User: What is the target, and where does the binder sit? These are the starting sequences.

Target: MKYILQMIVDESAWQNLTPEQMQPMIDEMERFNDQLRNGGAWVSGEGLDFSSNAKTVRVTDGERTVTDGPYGSAQEQLGGLWIIEAESIDDAVRWAKQVPMTNGSIEVRGLVPEE

Binder: PPPTRREAFNLLAKVMKEEGFPPKDYYPAFQYLQGLFNRDEEEVKKYFTEEEIVEIVLERVRDR

The predicted pose of the binder on its target:
Amino acid sequence: MKYILQMIVDESAWQNLTPEQMQPMIDEMERFNDQLRNGGAWVSGEGLDFSSNAKTVRVTDGERTVTDGPYGSAQEQLGGLWIIEAESIDDAVRWAKQVPMTNGSIEVRGLVPEE
Amino acid sequence: PPPTRREAFNLLAKVMKEEGFPPKDYYPAFQYLQGLFNRDEEEVKKYFTEEEIVEIVLERVRDR
Repeated sequence: MKYILQMIVDESAWQNLTPEQMQPMIDEMERFNDQLRNGGAWVSGEGLDFSSNAKTVRVTDGERTVTDGPYGSAQEQLGGLWIIEAESIDDAVRWAKQVPMTNGSIEVRGLVPEE
Repeated sequence: PPPTRREAFNLLAKVMKEEGFPPKDYYPAFQYLQGLFNRDEEEVKKYFTEEEIVEIVLERVRDR
């Protein structure tokens, strides 16, 4: 069964990091990704650009508009995601607990099966 | 020899500092580089040097 792990963070904490500050965080994230691969759980993973660079297409009664920025004004925004293979949502949560982070949330949700 | 993720990250950081990229660009650049390796590590290593990988990333950063 497939699950999405959604990394939700306060982007202001990330916008002024130096390469020296980022390198250990990247190393820990690579280690976690390798753990997923070695456990047979890796499907895909992506990091997102900051939400200030997003565009939002809104549809109201069939009418499309485009606005700059994220859909909502939440302080925390989606920063990245994984798609993983796990036996249950509890198994997916066990993986989510291992994501290297100090502050933020990982929202775990099952994908709708296709077959 | 094929480029490693660490070598590519180190070169990206070095070039961004030398070219005066603002701090706000570092995170998305590093995320994009990490994404290239996560999706296509064997393809990236097979077809590109670390310098070429860094240039692909930096063109994306400049265009956003």

Reply: It is a YciI family protein from a Chloroflexota bacterium. The site spans a helical stretch, including P19, M22, I26, E30 and R37, and a strand and loop running from G45 to F50. The 64-residue minibinder meets it mainly with its first two helices. All structures and outcomes here are computed predictions, with no laboratory measurement behind them.

User: Taking the starting binder as the reference, what do R6K and R64I do?

Reply: The candidate ranks lower, with no reliable pose. Binder R6 only grazes target D27, but the terminal R64 forms a salt bridge with target D49. Isoleucine cannot pair with that acid, which may contribute.

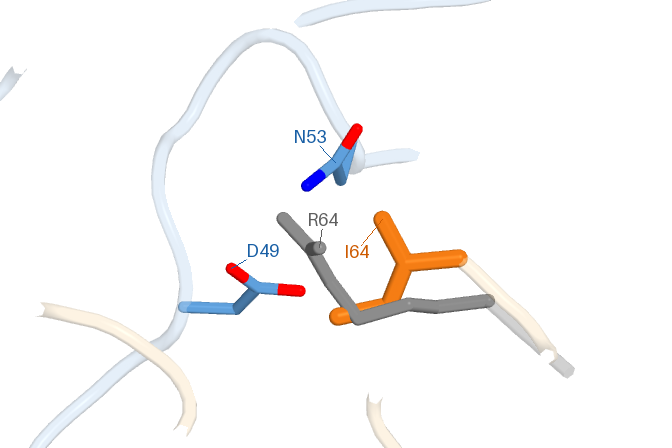
R64I near target D49 and N53, with the old side chain gray, the new one orange and target residues blue. The close-ups each come from a single predicted structure, whose polar contacts are dashed; the discussion ignores those that don't recur across predictions.

User: What about Y27W, N38I and R64M?

Reply: The modelled interface deteriorates, and the binder's placement becomes uncertain. In its second helix, Y27 lies against target W14, M22 and F50, while N38 hydrogen-bonds to target R37. The replacements enlarge the ring and remove two polar side chains, so the cause cannot be singled out.

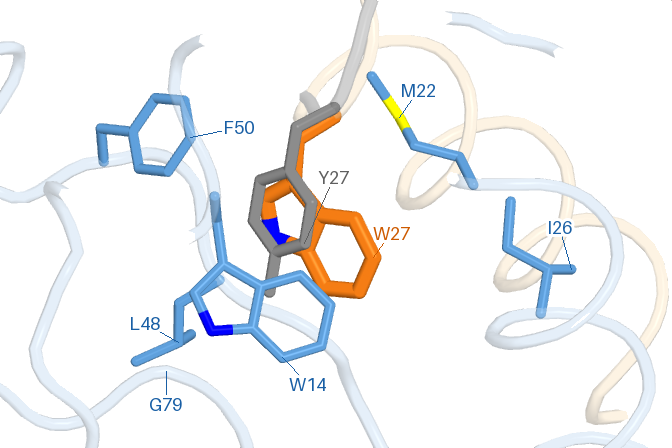
Y27W among target W14, M22, I26 and F50.

User: And Y26F with R39D?

Reply: This pair is expected to hurt, and no dependable pose emerges. Phenylalanine keeps the ring that binder Y26 rests on target P19 and M22. R39D seems the likelier problem, putting an acid where arginine pairs with target E46.

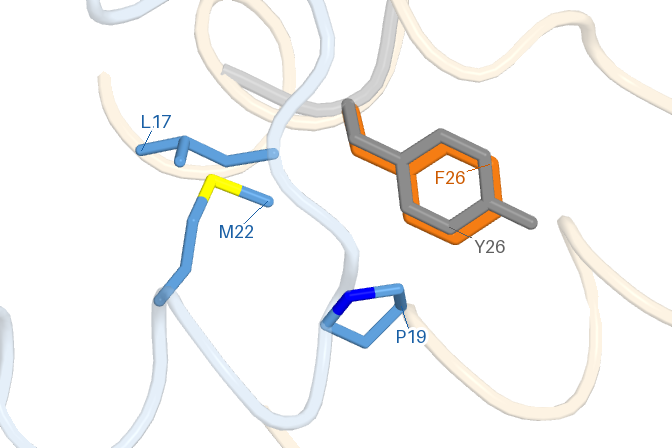
Y26F overlaid on the reference pose, beside target L17, P19 and M22.

User: How do N38H and R39L fare?

Reply: The modelled interaction gets weaker, without a settled pose. Binder N38 touches target W42 as well as R37, and histidine may fit there poorly. Leucine has no charge to offer target E46.

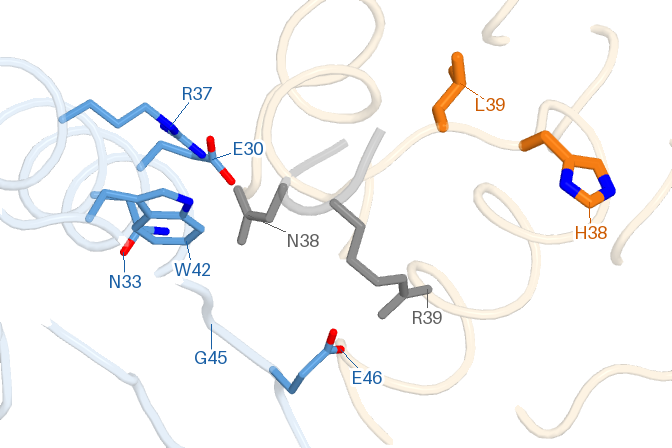
N38H and R39L overlaid on the reference pose, near target R37, W42 and E46.

User: What happens with R5Y and Y27D?

Reply: They rank lower, and the pose is doubtful. Binder R5, in the first helix, forms a salt bridge with target E30 that tyrosine cannot make. Aspartate at 27 swaps a ring for a small charged group, probably a poor match for the target's nonpolar W14 and F50.

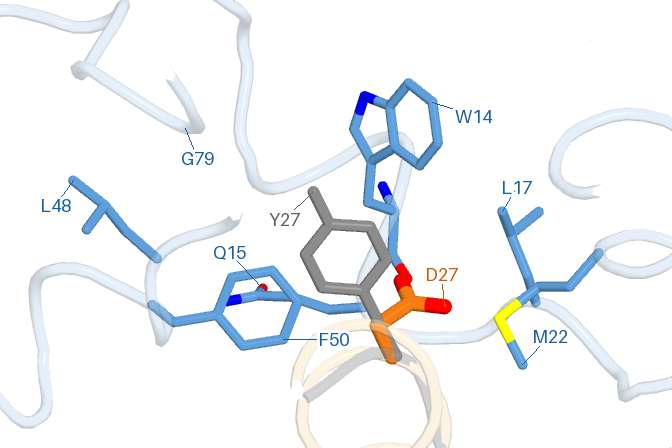
Y27D overlaid on the reference pose, near target W14, M22 and F50.

User: And Q34H with R64N?

Reply: The modelled interface deteriorates, leaving no trustworthy pose. Binder Q34 only brushes target I26, M29, E30 and N33, which explains little. Asparagine at 64 gives up the charge that pairs with target D49.

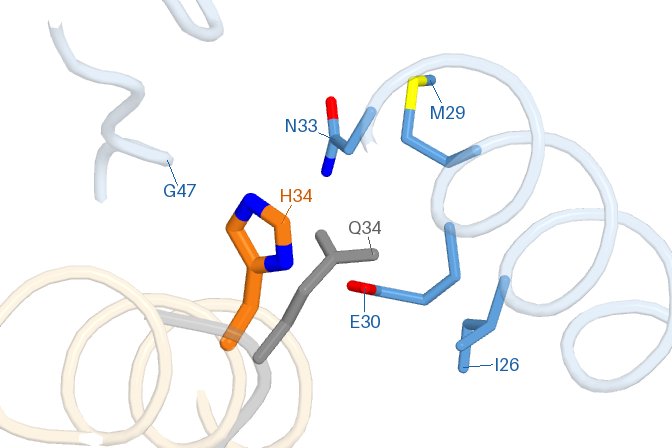
Q34H beside target I26, M29, E30 and N33.

User: What about A13T, R39S and R64D?

Reply: This candidate ranks lower and cannot be placed with confidence. Binder A13 sits against target P19, where branched threonine might crowd. The other replacements remove the arginines that pair with target E46 and D49, and aspartate could repel D49.

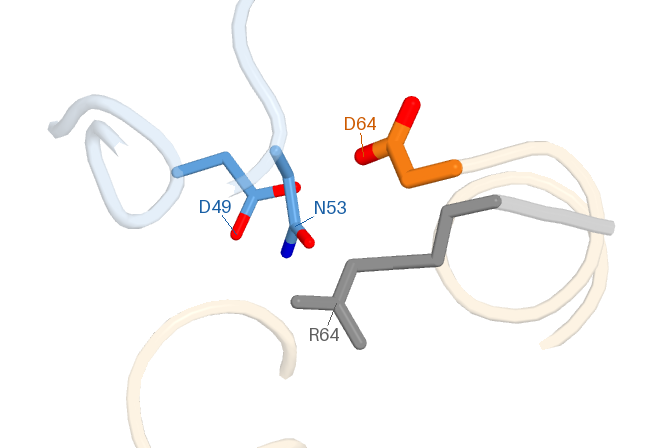
R64D near target D49 and N53.

User: How about P23Q, P28W and V54A?

Reply: The modelled interaction gets stronger, and this candidate becomes the reference. Binder P23 hardly reaches the target, whereas glutamine's amide hydrogen-bonds to the backbone of target N16 and L17. Binder W28 leans on target D49 instead of proline's partner, F50. Position 54, in the third helix, makes no lasting contact either way.

Elsewhere, binder Y27 gains a hydrogen bond to the target's L48 backbone, N38 gains one to target N33, and R5 pairs with target D34. Binder K24 loses its backbone bond to target Q15, and F30 leaves target I26. The new hydrogen bonds plausibly help, but no single replacement can take the credit.

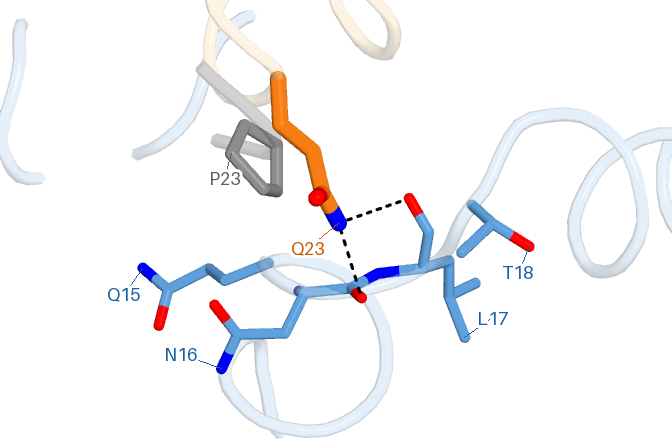
P23Q beside target Q15, N16, L17 and T18.

User: From that reference, what do Q23P, Y27L and K45R do?

Reply: The modelled interface deteriorates sharply, with no reliable pose. Proline cannot make binder Q23's hydrogen bonds, and leucine has neither Y27's ring for target W14 and F50 nor its hydroxyl for target L48. Binder K45 has no consistent contact to lose.

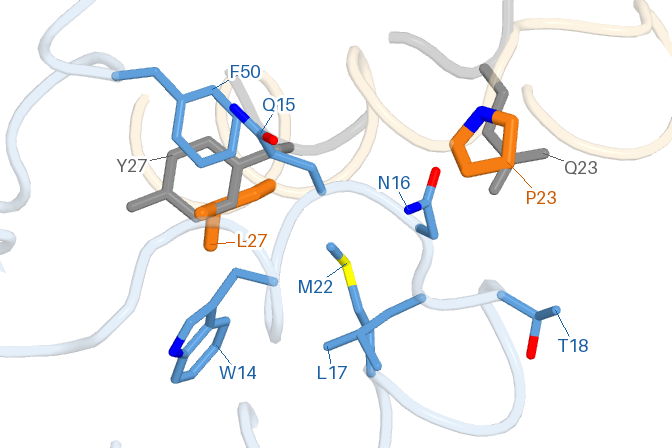
Y27L and Q23P near target W14, N16, L17 and F50.

User: And Y26H with Y27R?

Reply: These are expected to hurt greatly, and the placement is uncertain. Both binder tyrosines cover largely nonpolar target surface, Y26 at P19 and M22, Y27 at W14 and F50. A smaller polar ring and a flexible charged chain probably cover it less well.

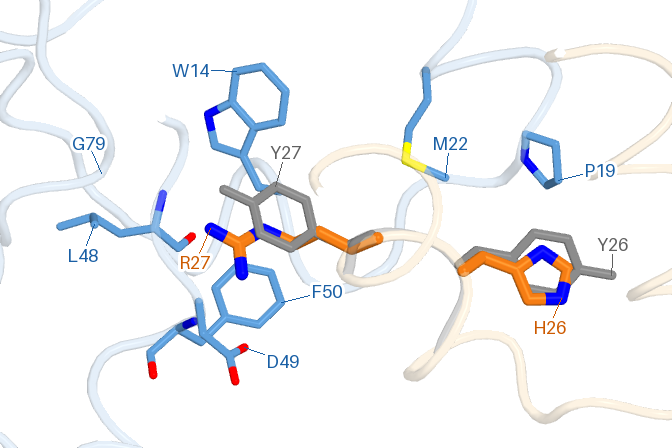
Y27R and Y26H overlaid on the reference pose, near target W14, P19, M22 and F50.

User: What about F9L and R39K?

Reply: The candidate ranks far lower and lacks a dependable pose. Binder F9 rests on target I26, and R39 pairs with target E46. Leucine stays hydrophobic and lysine stays positive, so shape or reach may matter at one or both positions.

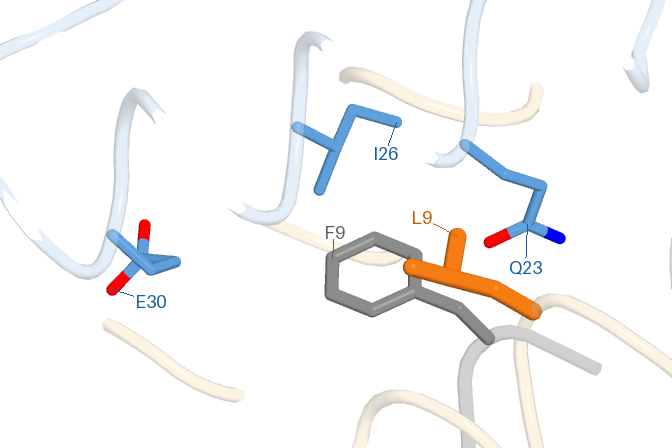
F9L near target Q23, I26 and E30.

User: How do Y27F and A54V fare?

Reply: The modelled interaction gets much weaker, and the pose is unresolved. Phenylalanine lacks the hydroxyl that bonds to the target's L48 backbone. That is the likelier cause, since binder position 54 has no lasting target contact, though valine could act through the fold.

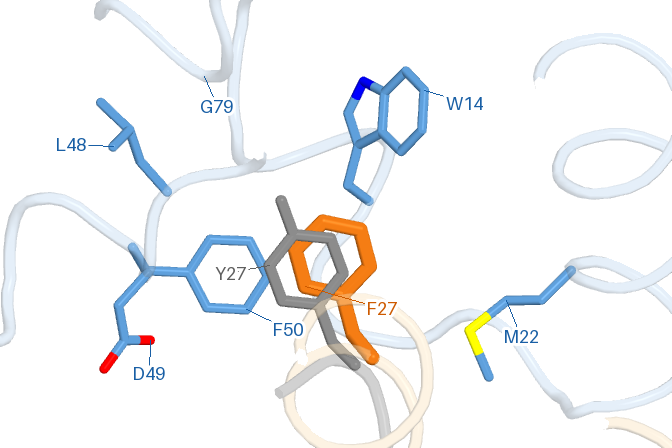
Y27F near target W14, L48 and F50.

User: And Y26F with Y27W?

Reply: This candidate ranks lower. Binder F26 keeps its contacts with target P19 and M22. W27 retains target W14 and F50 and adds M22 and I26, but loses the L48 hydrogen bond. The binder's links from R5 to target D34 and from N38 to target N33 also go. The wider nonpolar contact apparently fails to offset these polar losses.

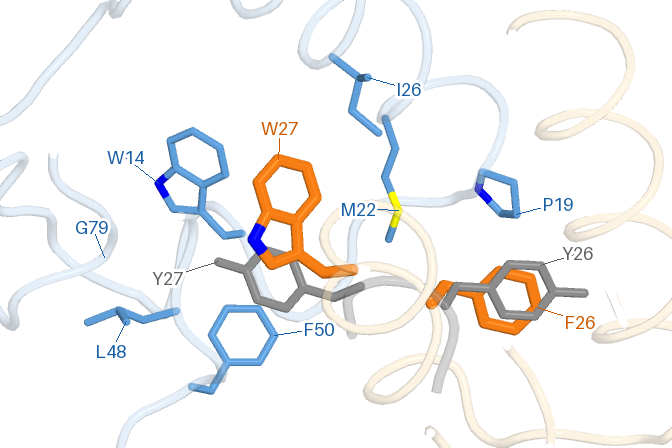
Y27W and Y26F among target W14, P19, M22, I26, L48 and F50.

User: What do Y26I and Y27F do?

Reply: The modelled interface deteriorates badly, with no settled pose. Isoleucine removes the ring lying on target P19 and M22, and phenylalanine again cannot hydrogen-bond to target L48. Both candidates carrying Y27F fall far, which suggests the hydroxyl matters.

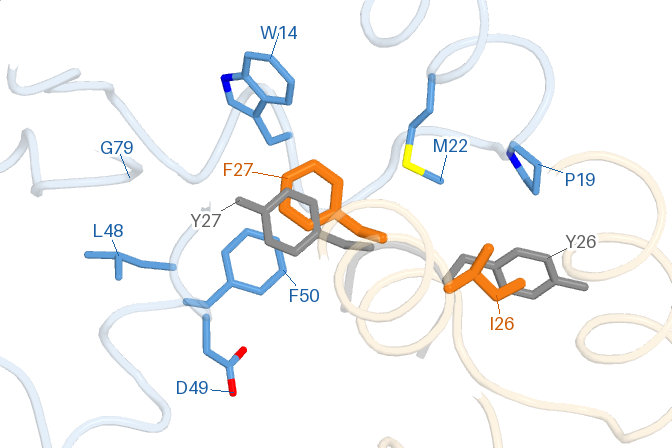
Y27F and Y26I near target W14, P19, M22, L48 and F50.

User: What about R6L, F37V and N38Q?

Reply: They are expected to hurt considerably, and the pose is doubtful. Leucine cannot keep binder R6's salt bridge with target D27. Longer glutamine may misplace the amide that binder N38 offers target N33 and R37. Binder F37 only skims target R37, so its part is unclear.

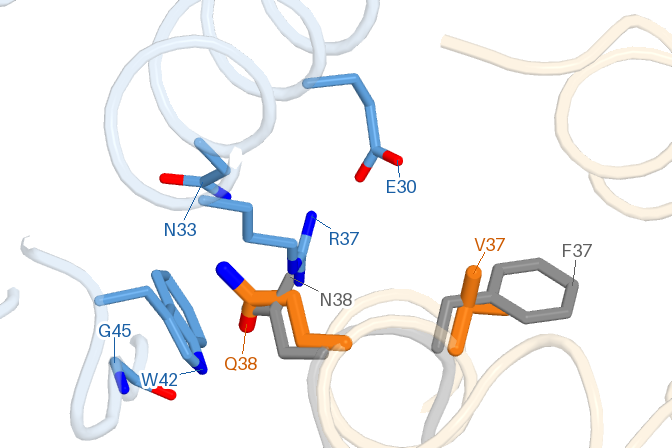
N38Q and F37V overlaid on the reference pose, near target N33, R37 and W42.

User: And R5M with E41W?

Reply: The modelled interaction gets much stronger, making this the reference. Binder R5 pairs with target D34 but lies near the like-charged target R37. Methionine gives up that bridge, nestles against target I26 and E30, and hydrogen-bonds to E30 through its backbone. Binder E41 has no consistent contact, whereas tryptophan lies against target R37.

Binder R6 also gains a backbone bond to target E30, and F9 reaches target P19, while Y26 leaves target M22, W28 leaves target D49 and N38 loses target N33. Less repulsion and better packing may explain the gain, but the two replacements are not separated.

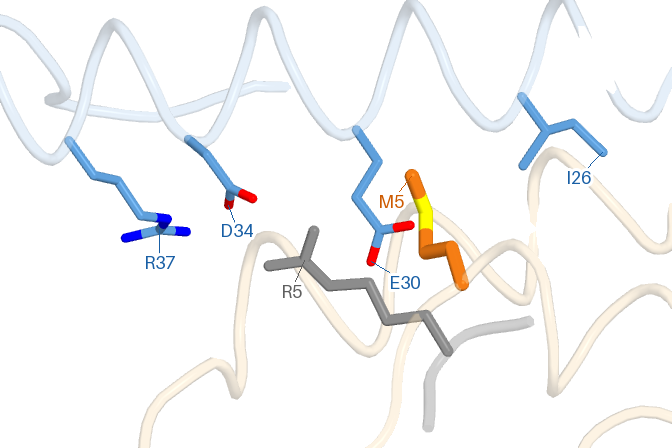
R5M near target I26, E30, D34 and R37.

User: Which design ranks best overall?

Reply: That one, carrying R5M, P23Q, P28W, E41W and V54A. It ranks far above the start, with a confidently predicted interface.

Final binder: PPPTMREAFNLLAKVMKEEGFPQKDYYWAFQYLQGLFNRDWEEVKKYFTEEEIAEIVLERVRDR

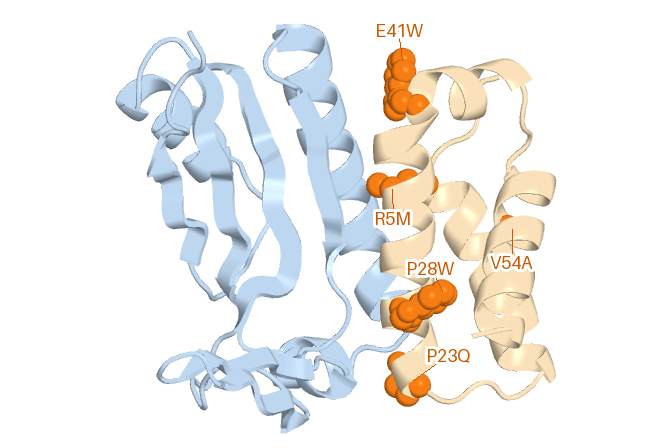
The whole final complex, target pale blue and binder pale orange, with side chains that differ from the start as orange spheres.

User: So what does this target want from a binder?

Reply: The predictions favor nonpolar cover for the target's P19, M22 and I26, supplied by binder M5, F9, A13, Y26 and F30. They favor tyrosine at binder 27, its ring on target W14 and F50 and its hydroxyl at the L48 backbone, and tryptophan at 41 against target R37.

Around these, binder Q23, Q31 and N38 offer amides to the target's backbone, N10 hydrogen-bonds to target Q23, and R6 and R39 pair with target D27 and E46.

The predictions argue against replacing binder Y27, even with another aromatic, against altering N38 or R39, and possibly against a positive charge near target R37. Every candidate replacing binder R64 also ranks lower, although its bridge to target D49 is absent from the final interface. Since all replacements come in groups, these preferences remain inferences.